# Tuning a minibinder against a bacterial nitroreductase domain-containing protein

The target is a nitroreductase domain-containing protein from bacteria.

Target sequence: MIQPSELQELMTARRSNILIDANTSVEVTDITALCNAAMLAPNHKRTWPLRLGVVQGDARSRLGELIADIMASQGDDPSKVERTRTKYLRAPVVIVLGARDGDSGQRSRENRYAVAAGAQNMLLAAEARGLAMLWSSPATGANDAISKFCDFEHHTEILGLMYLGYAAQSPPEIERPSTPITWIS

Starting binder sequence: NNFDEDDEDVRYLLAIILLLRRARANGDDESAERLQQIISQLSPADLELYREVDEATRNGDGEEILQSLFV

Modelled complex:
């Protein structure tokens, strides 16, 4: 049984890491374990909304081209379009995080809560395995194209593009603000 | 001149720039070499933005910015 202090240390140590070593592969068993951790989150009404797409190798370039083409069609800055074409090569693995919509606005919102809680489990599991992750947002307007790229069902929201790999640099020390607690009695 | 610090590309390049400056200031040659390798692999579009951000931030305080990039 893990001690409370060990869990607290892991949660404290977990950092977003923007600099990932794109040239070192991640073992399939590690990727699978992270994906399984995302499934462990509480899921109100047991709707099972989690969808994961693991993007590796040349597929990372195809994802970048797909998103860049959408950005170009929307009139986005040409320089940003060109940078986006190769953006997902910054890590050896990109995990696409999707949440199926529910049968109402409230159910869809609760589905996104469940998937976001699962994503945090994934981030902690990566930290415990000595892996780095960054939770990136998808480009505006690209939701349906990314979902189709991953062969997800219709009505799936893309909550993130999760870069995964080994850290290229140790993150600097940080301080977090005090926890904003109001005690009600 | 008019960089959006919330832009993910800007944040990525700032992390490289600020960590390289820190590595050099601290005499940390191994970190500097690894960061130089990342720079050598940047796309032409990334490298152009890198140069612009590097010049625009040459006189700024980097430590608070750097910490915010790794939250």
């Amino acid at each position: 049984m893990i001690q409370p202090s060990e869990l607290q240390e892991l949660m404290t140590a977990r950092r977003s890491n923007i600099l990932i070593d794109a040239n070192t592969s991640v073992e399939v068993t590690d990727i699978t374990a992270l994906c399984n951790a995302a499934m462990l989150a509480p899921n109100h009404k047991r709707t099972w909304p989690l969808r994961l797409g693991v993007v590796q190798g040349d597929a990372r370039s195809r994802l970048g081209e797909l998103i860049a083409d959408i950005m170009a069609s929307q009139g986005d800055d040409p320089s940003k379009v060109e940078r986006t074409r190769t953006k997902y090569l910054r890590a050896p693995v990109v995990i696409v995080l999707g949440a199926r919509d529910g049968d109402s606005g409230q159910r869809s919102r609760e589905n996104r809560y469940a998937v976001a809680a699962g994503a945090q489990n994934m981030l902690l599991a990566a930290e415990a395995r000595g892996l780095a992750m960054l939770w990136s947002s998808p480009a505006t307007g690209a939701n349906d194209a990314i979902s189709k790229f991953c062969d997800f069902e219709h009505h799936t929201e893309i909550l993130g593009l999760m870069y995964l790999g080994y850290a290229a640099q140790s993150p600097p020390e940080i301080e977090r603000p005090s926890t904003p607690i109001t005690w009600i009695s | 001149n008019n960089f959006d610090e919330d832009d993910e590309d800007v944040r990525y390049l700032l992390a490289i720039i600020l960590l390289l400056r820190r590595a050099r200031a601290n005499g940390d040659d191994e970190s500097a070499e690894r960061l130089q390798q990342i720079i050598s692999q940047l796309s032409p579009a990334d490298l152009e933005l890198y140069r612009e951000v590097d010049e625009a931030t040459r006189n700024g305080d980097g430590e608070e910015i750097l910490q915010s990039l790794f939250v």

Every structure and every effect on binding described here comes from computation, not from measurement.

## The binder's termini and target residues I18 and L19

Q: What happens when both ends of the binder change, with N1S and V71Q?

A: Predicted affinity is about the same, so the starting design remains the parent sequence. Residue 1 has no stable contact with the target in either form. The backbone of V71 hydrogen-bonds to target S16, whereas Q71 only brushes the nearby loops. Binder E8 gains packing against target S136, but there is no net benefit.

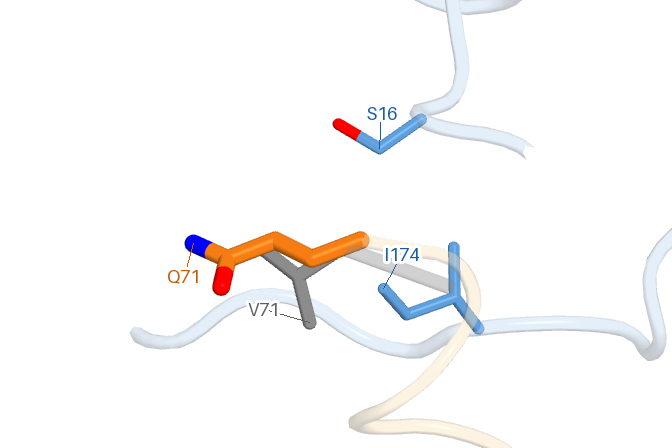
The V71Q swap, with the old side chain in gray, the new one in orange, and target S16 and I174 in blue. These views use one predicted model apiece and draw its polar contacts as dashes; a bond that most other predictions lack is treated as absent in the text.

Q: Does L69I, which moves a side-chain branch in the binder's fourth helix, make a difference?

A: This swap is expected to enhance affinity, and the candidate becomes the parent sequence. L69 only grazes target I18, while I69 packs against it. Isoleucine's shape probably suits this hydrophobic neighbor better, enough to outweigh a lost hydrogen bond between the backbone of binder V71 and target S16.

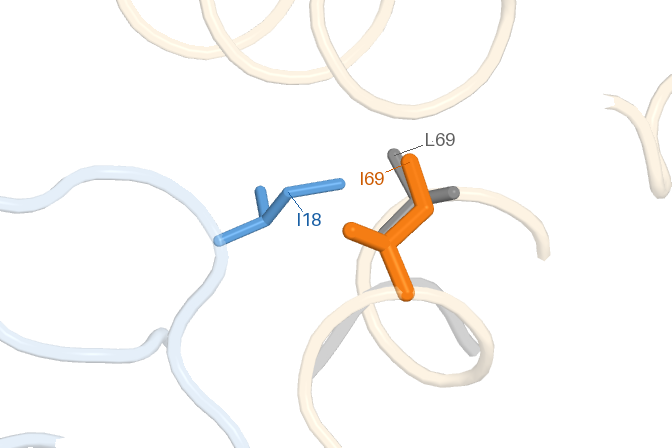
The L69I swap beside target I18.

Q: How does A15V, in the binder's first helix, fare?

A: Computed binding goes down, so alanine stays. Both residues rest against target L19, but with valine, binder E8 loses its packing on target K87 and its hydrogen bond to target Y163. Binder L19 also parts from target Q169. The extra bulk may nudge the helix out of position.

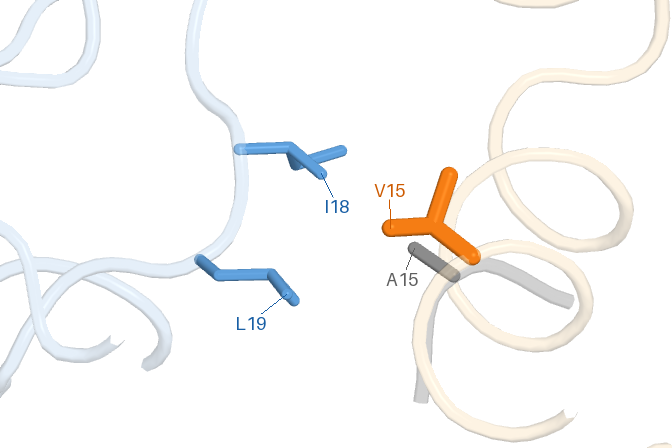
The A15V swap with target I18 and L19.

Q: What does a larger aromatic ring do in the binder, as in F70W?

A: Predicted affinity is lower, and the swap is dropped. F70 nestles among target N17, I18, L19, P171 and P172, with its backbone hydrogen-bonded to target R15. W70 packs against R15 but loses that bond and the contact with target L19. Binder I69 also leaves target I18, and binder E8 loses its bond to target Y163, suggesting that tryptophan fits only by disturbing the wider interface.

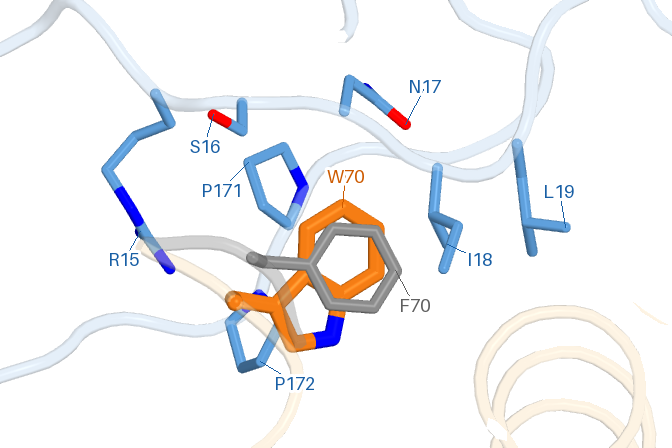
The F70W swap among target R15, N17, I18, L19, P171 and P172.

## The second helix and the surrounding interface

Q: Does shortening a polar binder side chain with Q41N matter?

A: Computed binding is essentially unchanged, and the parent sequence stands. Q41 just reaches target N23, and N41 makes no lasting contact, so that light touch appears to contribute little.

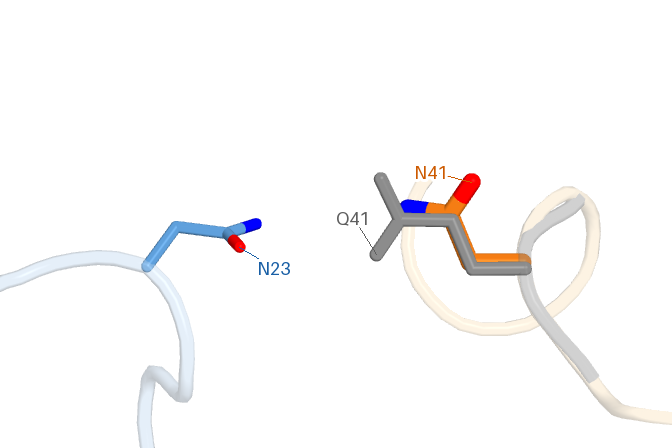
The Q41N swap near target N23.

Q: What about L35Y, in the same helix?

A: The swap is expected to reduce affinity and is not kept. L35 lies against target Q169, which tyrosine hardly contacts. The backbone hydrogen bonds from binder S31 to target Q169 and from binder V71 to target R14 disappear, as does the packing of binder F70 on target L19. The ring may be too bulky for this spot.

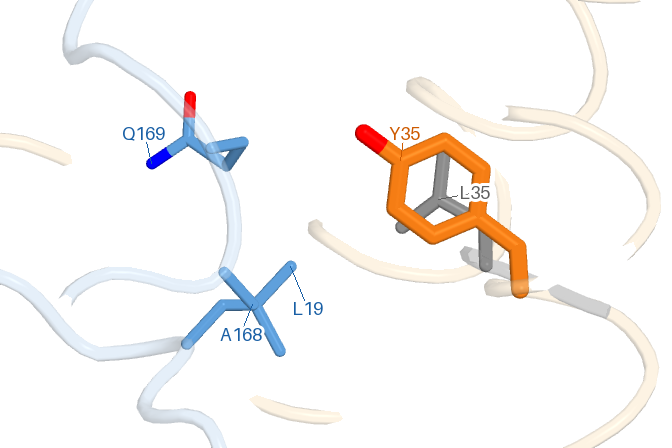
The L35Y swap with target L19, A168 and Q169.

Q: How does a candidate combining I38R and F70I compare with the parent sequence?

A: Its predicted affinity is lower, so neither swap is retained. I38 skims target A168, whereas R38 hydrogen-bonds to the backbone of target I20. I70 packs only on target S16, giving up phenylalanine's broad contacts. Binder S31 and R34 also lose their hydrogen bonds to target Q169 and A168, respectively. Losing the ring is a plausible cause, though the two swaps cannot be separated.

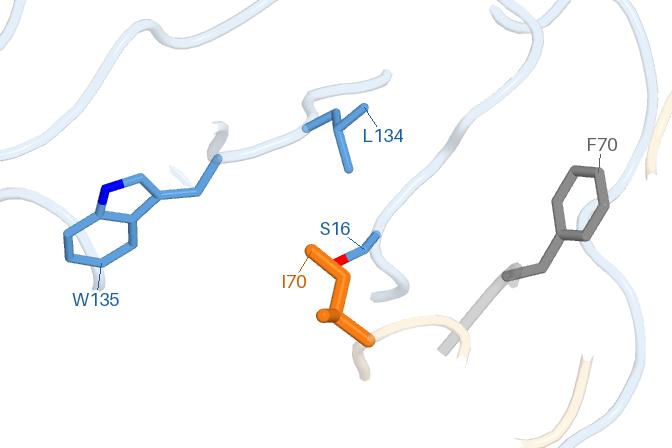
The F70I swap, with the old binder laid onto the new pose, near target S16, L134 and W135.

Q: What if two charged binder residues turn hydrophobic, through E8L and R34M?

A: Computed binding goes down, and both charges stay. E8 forms a salt bridge with target K87 and hydrogen bonds with target S136 and Y163, while L8 instead packs against target I18, L134 and Y163. M34 likewise replaces a hydrogen bond to the backbone of target A168 with packing. The new contacts seem not to repay the lost polar ones, even with binder D9 now pairing with K87, but either swap could be responsible.

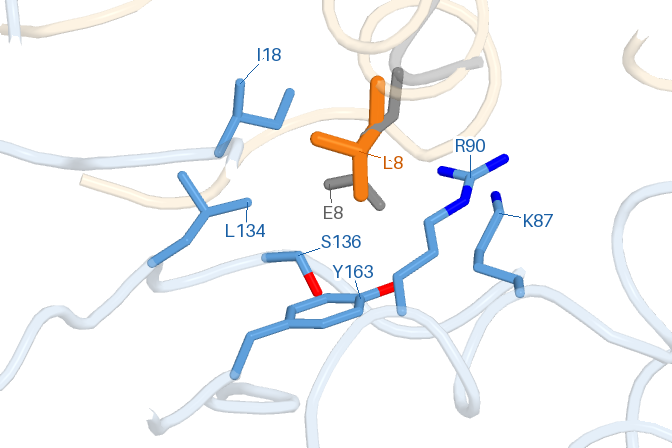
The E8L swap with target I18, K87, R90, L134, S136 and Y163.

## The first helix and the C-terminus

Q: What is the effect of R11Y on the binder?

A: Predicted affinity is lower, leaving the parent sequence as it is. R11 lightly touches target I18, and Y11 has no stable partner. Some contacts form elsewhere, but binder D7 loses its salt bridge to target K80, and binder L19 and S31 lose contacts with target Q169. The effect is probably indirect.

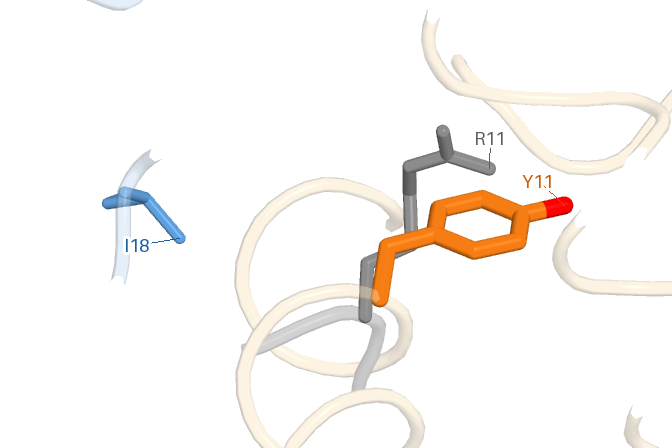
The R11Y swap near target I18.

Q: And what follows from pairing Y12F with V71Q?

A: Computed binding goes up, and this candidate becomes the parent sequence, with I69 still in place. Like tyrosine, F12 packs against target I18, L19 and R90, so the hydroxyl looks dispensable. Q71 keeps valine's backbone hydrogen bond to target R14 but loses the one to target S16. These contacts do not explain the gain. V71Q made little difference alongside N1S, which hints at Y12F, but that was on a different parent sequence and neither swap is isolated.

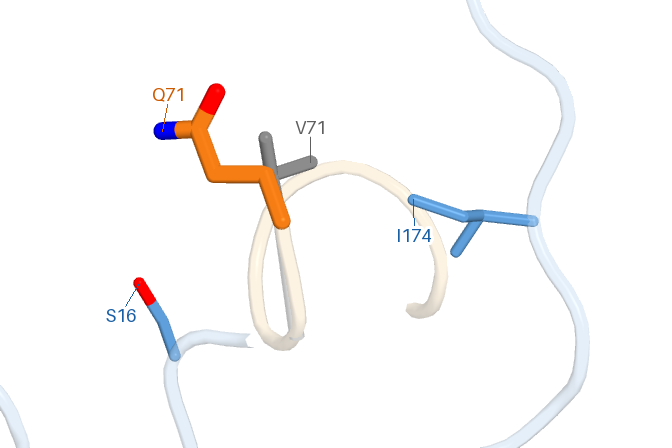
The V71Q swap with target S16 and I174.

## Around the fourth helix and target I174

Q: How does the binder respond to a positive charge from Q67R?

A: The swap is expected to reduce affinity, so glutamine stays. Q67 rests on target I174, while R67 keeps that contact and adds packing against target E173, without a salt bridge. The contacts give no clear reason for the loss, and they show that touching more of the target need not help.

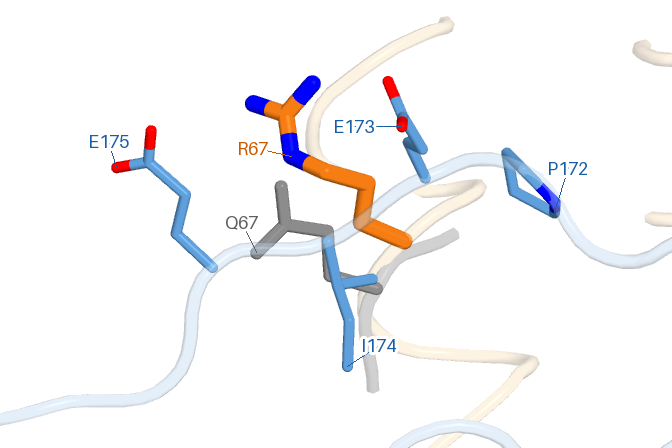
The Q67R swap beside target P172, E173, I174 and E175.

Q: Does R58K, in a binder loop, change anything?

A: Predicted affinity holds about level, and the swap is not adopted. Neither residue engages the target steadily, and the positive charge is preserved, which probably accounts for the result.

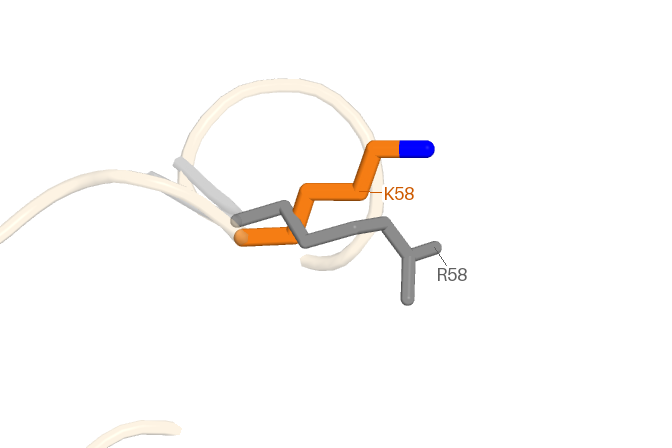
The R58K swap, with no target residue close enough to draw.

Q: What happens when Q37K accompanies Q67R?

A: Computed binding goes down, and the candidate is set aside. Q37 has no stable target contact, and K37 only brushes target N23. Residue 67 lies against target I174 in both forms. The contacts explain little, but the outcome agrees with that of Q67R alone.

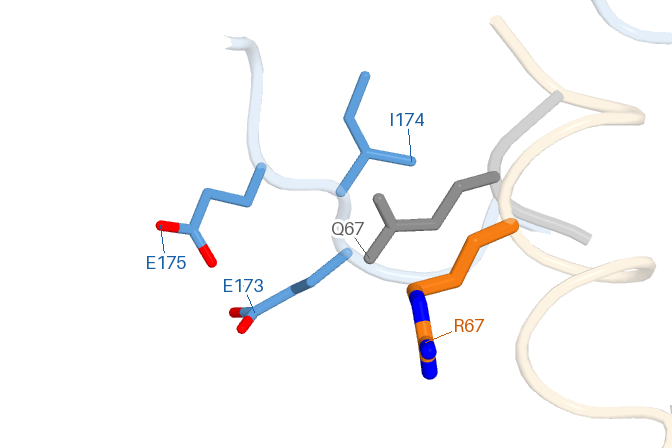
The Q67R swap with target E173, I174 and E175.

Q: What if Q67R comes with E64D instead?

A: Predicted affinity is again lower, and the parent sequence is retained. Neither acid at position 64 holds a contact with the target. R67 stays on target I174, and binder L66 gains packing against target P172. Arginine at 67, shared by all three of these candidates, is the likeliest liability.

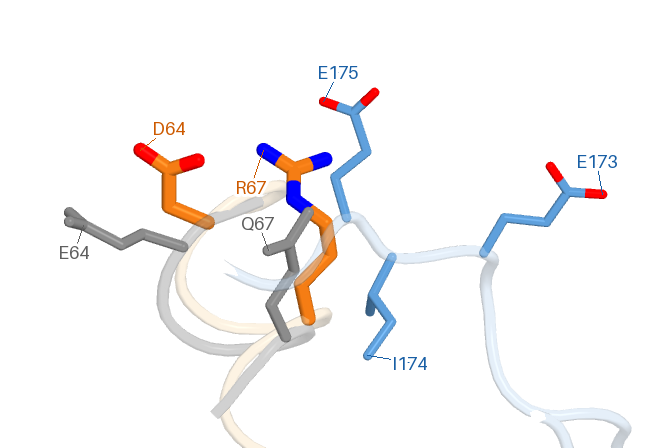
The Q67R and E64D swaps with target E173, I174 and E175.

## The target loop from A168 to I174 and nearby binder helices

Q: How does an aromatic residue fare in the binder's second helix, with R34Y?

A: This swap is expected to reduce affinity and is discarded. In the current parent sequence, R34 only grazes target A168 and Q169. Y34 packs against A168, but the backbone of binder S31 loses its hydrogen bond to Q169. That bond may be worth more than the added packing.

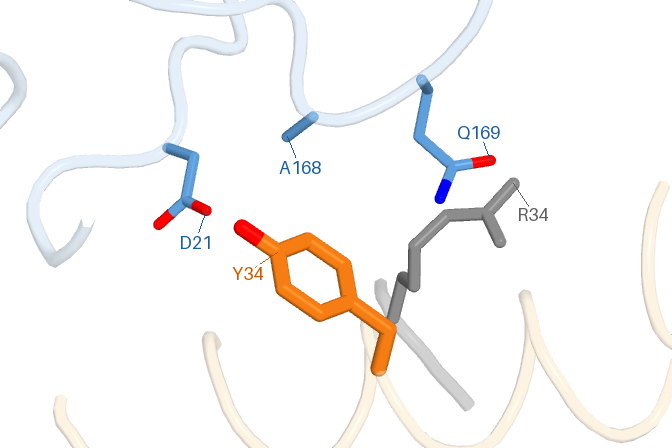
The R34Y swap near target D21, A168 and Q169.

Q: What comes of trimming a side chain in the binder's first helix with L18V?

A: Computed binding goes down, so leucine remains. Neither residue has a stable target contact, yet binder I69, F70 and Q71 lose contacts with target I18, L19 and R14, respectively. Valine is smaller and less suited to helices, so it may weaken the fold that positions the binder's C-terminal end.

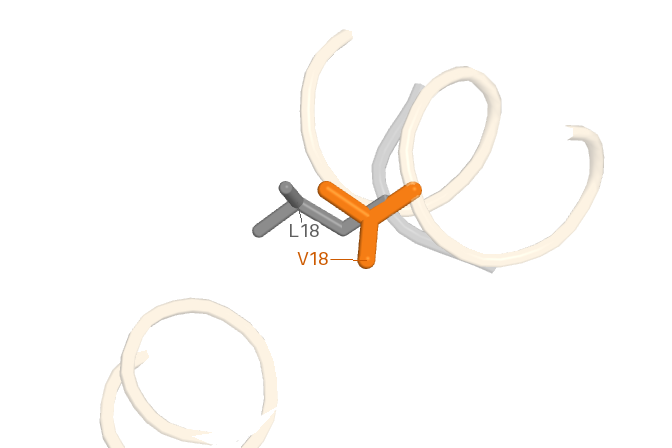
The L18V swap, with no target residue near enough to show.

Q: How does a candidate carrying R22K and Q67E perform?

A: Its predicted affinity is lower, and neither swap is carried forward. R22 just reaches target P172, while K22 has no lasting contact. E67 packs on target I174 as glutamine does. Repulsion from the acidic target residues E173 and E175 is possible, but it would not explain why arginine also fares worse. A preference for neutral glutamine fits both results, although R22K may contribute here.

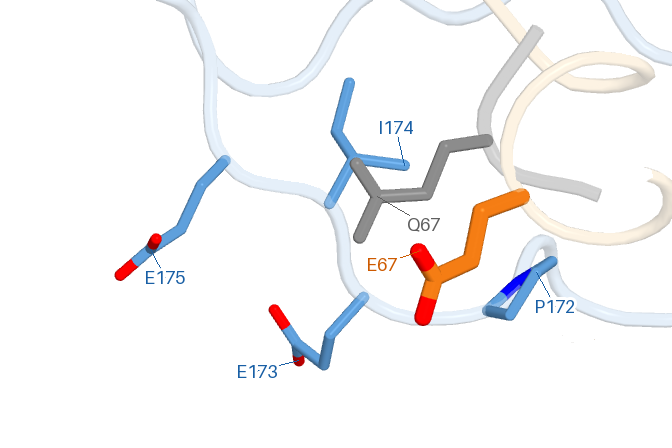
The Q67E swap beside target P172, E173, I174 and E175.

## The whole interface

The best design carries L69I, Y12F and V71Q, and its predicted affinity is far higher than that of the starting design.

Final binder sequence: NNFDEDDEDVRFLLAIILLLRRARANGDDESAERLQQIISQLSPADLELYREVDEATRNGDGEEILQSIFQ

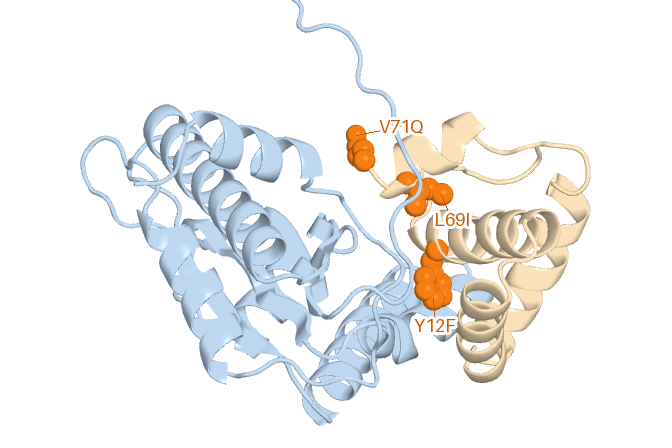
The final complex, with the target in pale blue, the binder in pale orange, and side chains that differ from the start as orange spheres.

The predictions favor a closely fitted hydrophobic cover over target I18 and L19. The binder supplies it with phenylalanine at 12 and 70, isoleucine at 16 and 69, and a small alanine at 15, with F70 also reaching target P171 and P172.

Beside that patch, the modelled interface matches acidic binder residues to basic target residues: D7 to K80, E8 to K87, D9 to R83 and R90, and D46 to R90. Binder E8 also hydrogen-bonds to target S136 and Y163, while binder A45 and L49 pack on target R83. Along the target's loop, binder S31 and L35 hold Q169, and a neutral glutamine at binder position 67 is favored against I174.

The predictions argue against extra bulk at binder positions 15, 35 and 70, tyrosine at 11 or 34, and a charge at 67, most clearly arginine. They also favor keeping the existing polar links over trading them for packing, and preserving binder L18, which appears to support the interface without being part of it.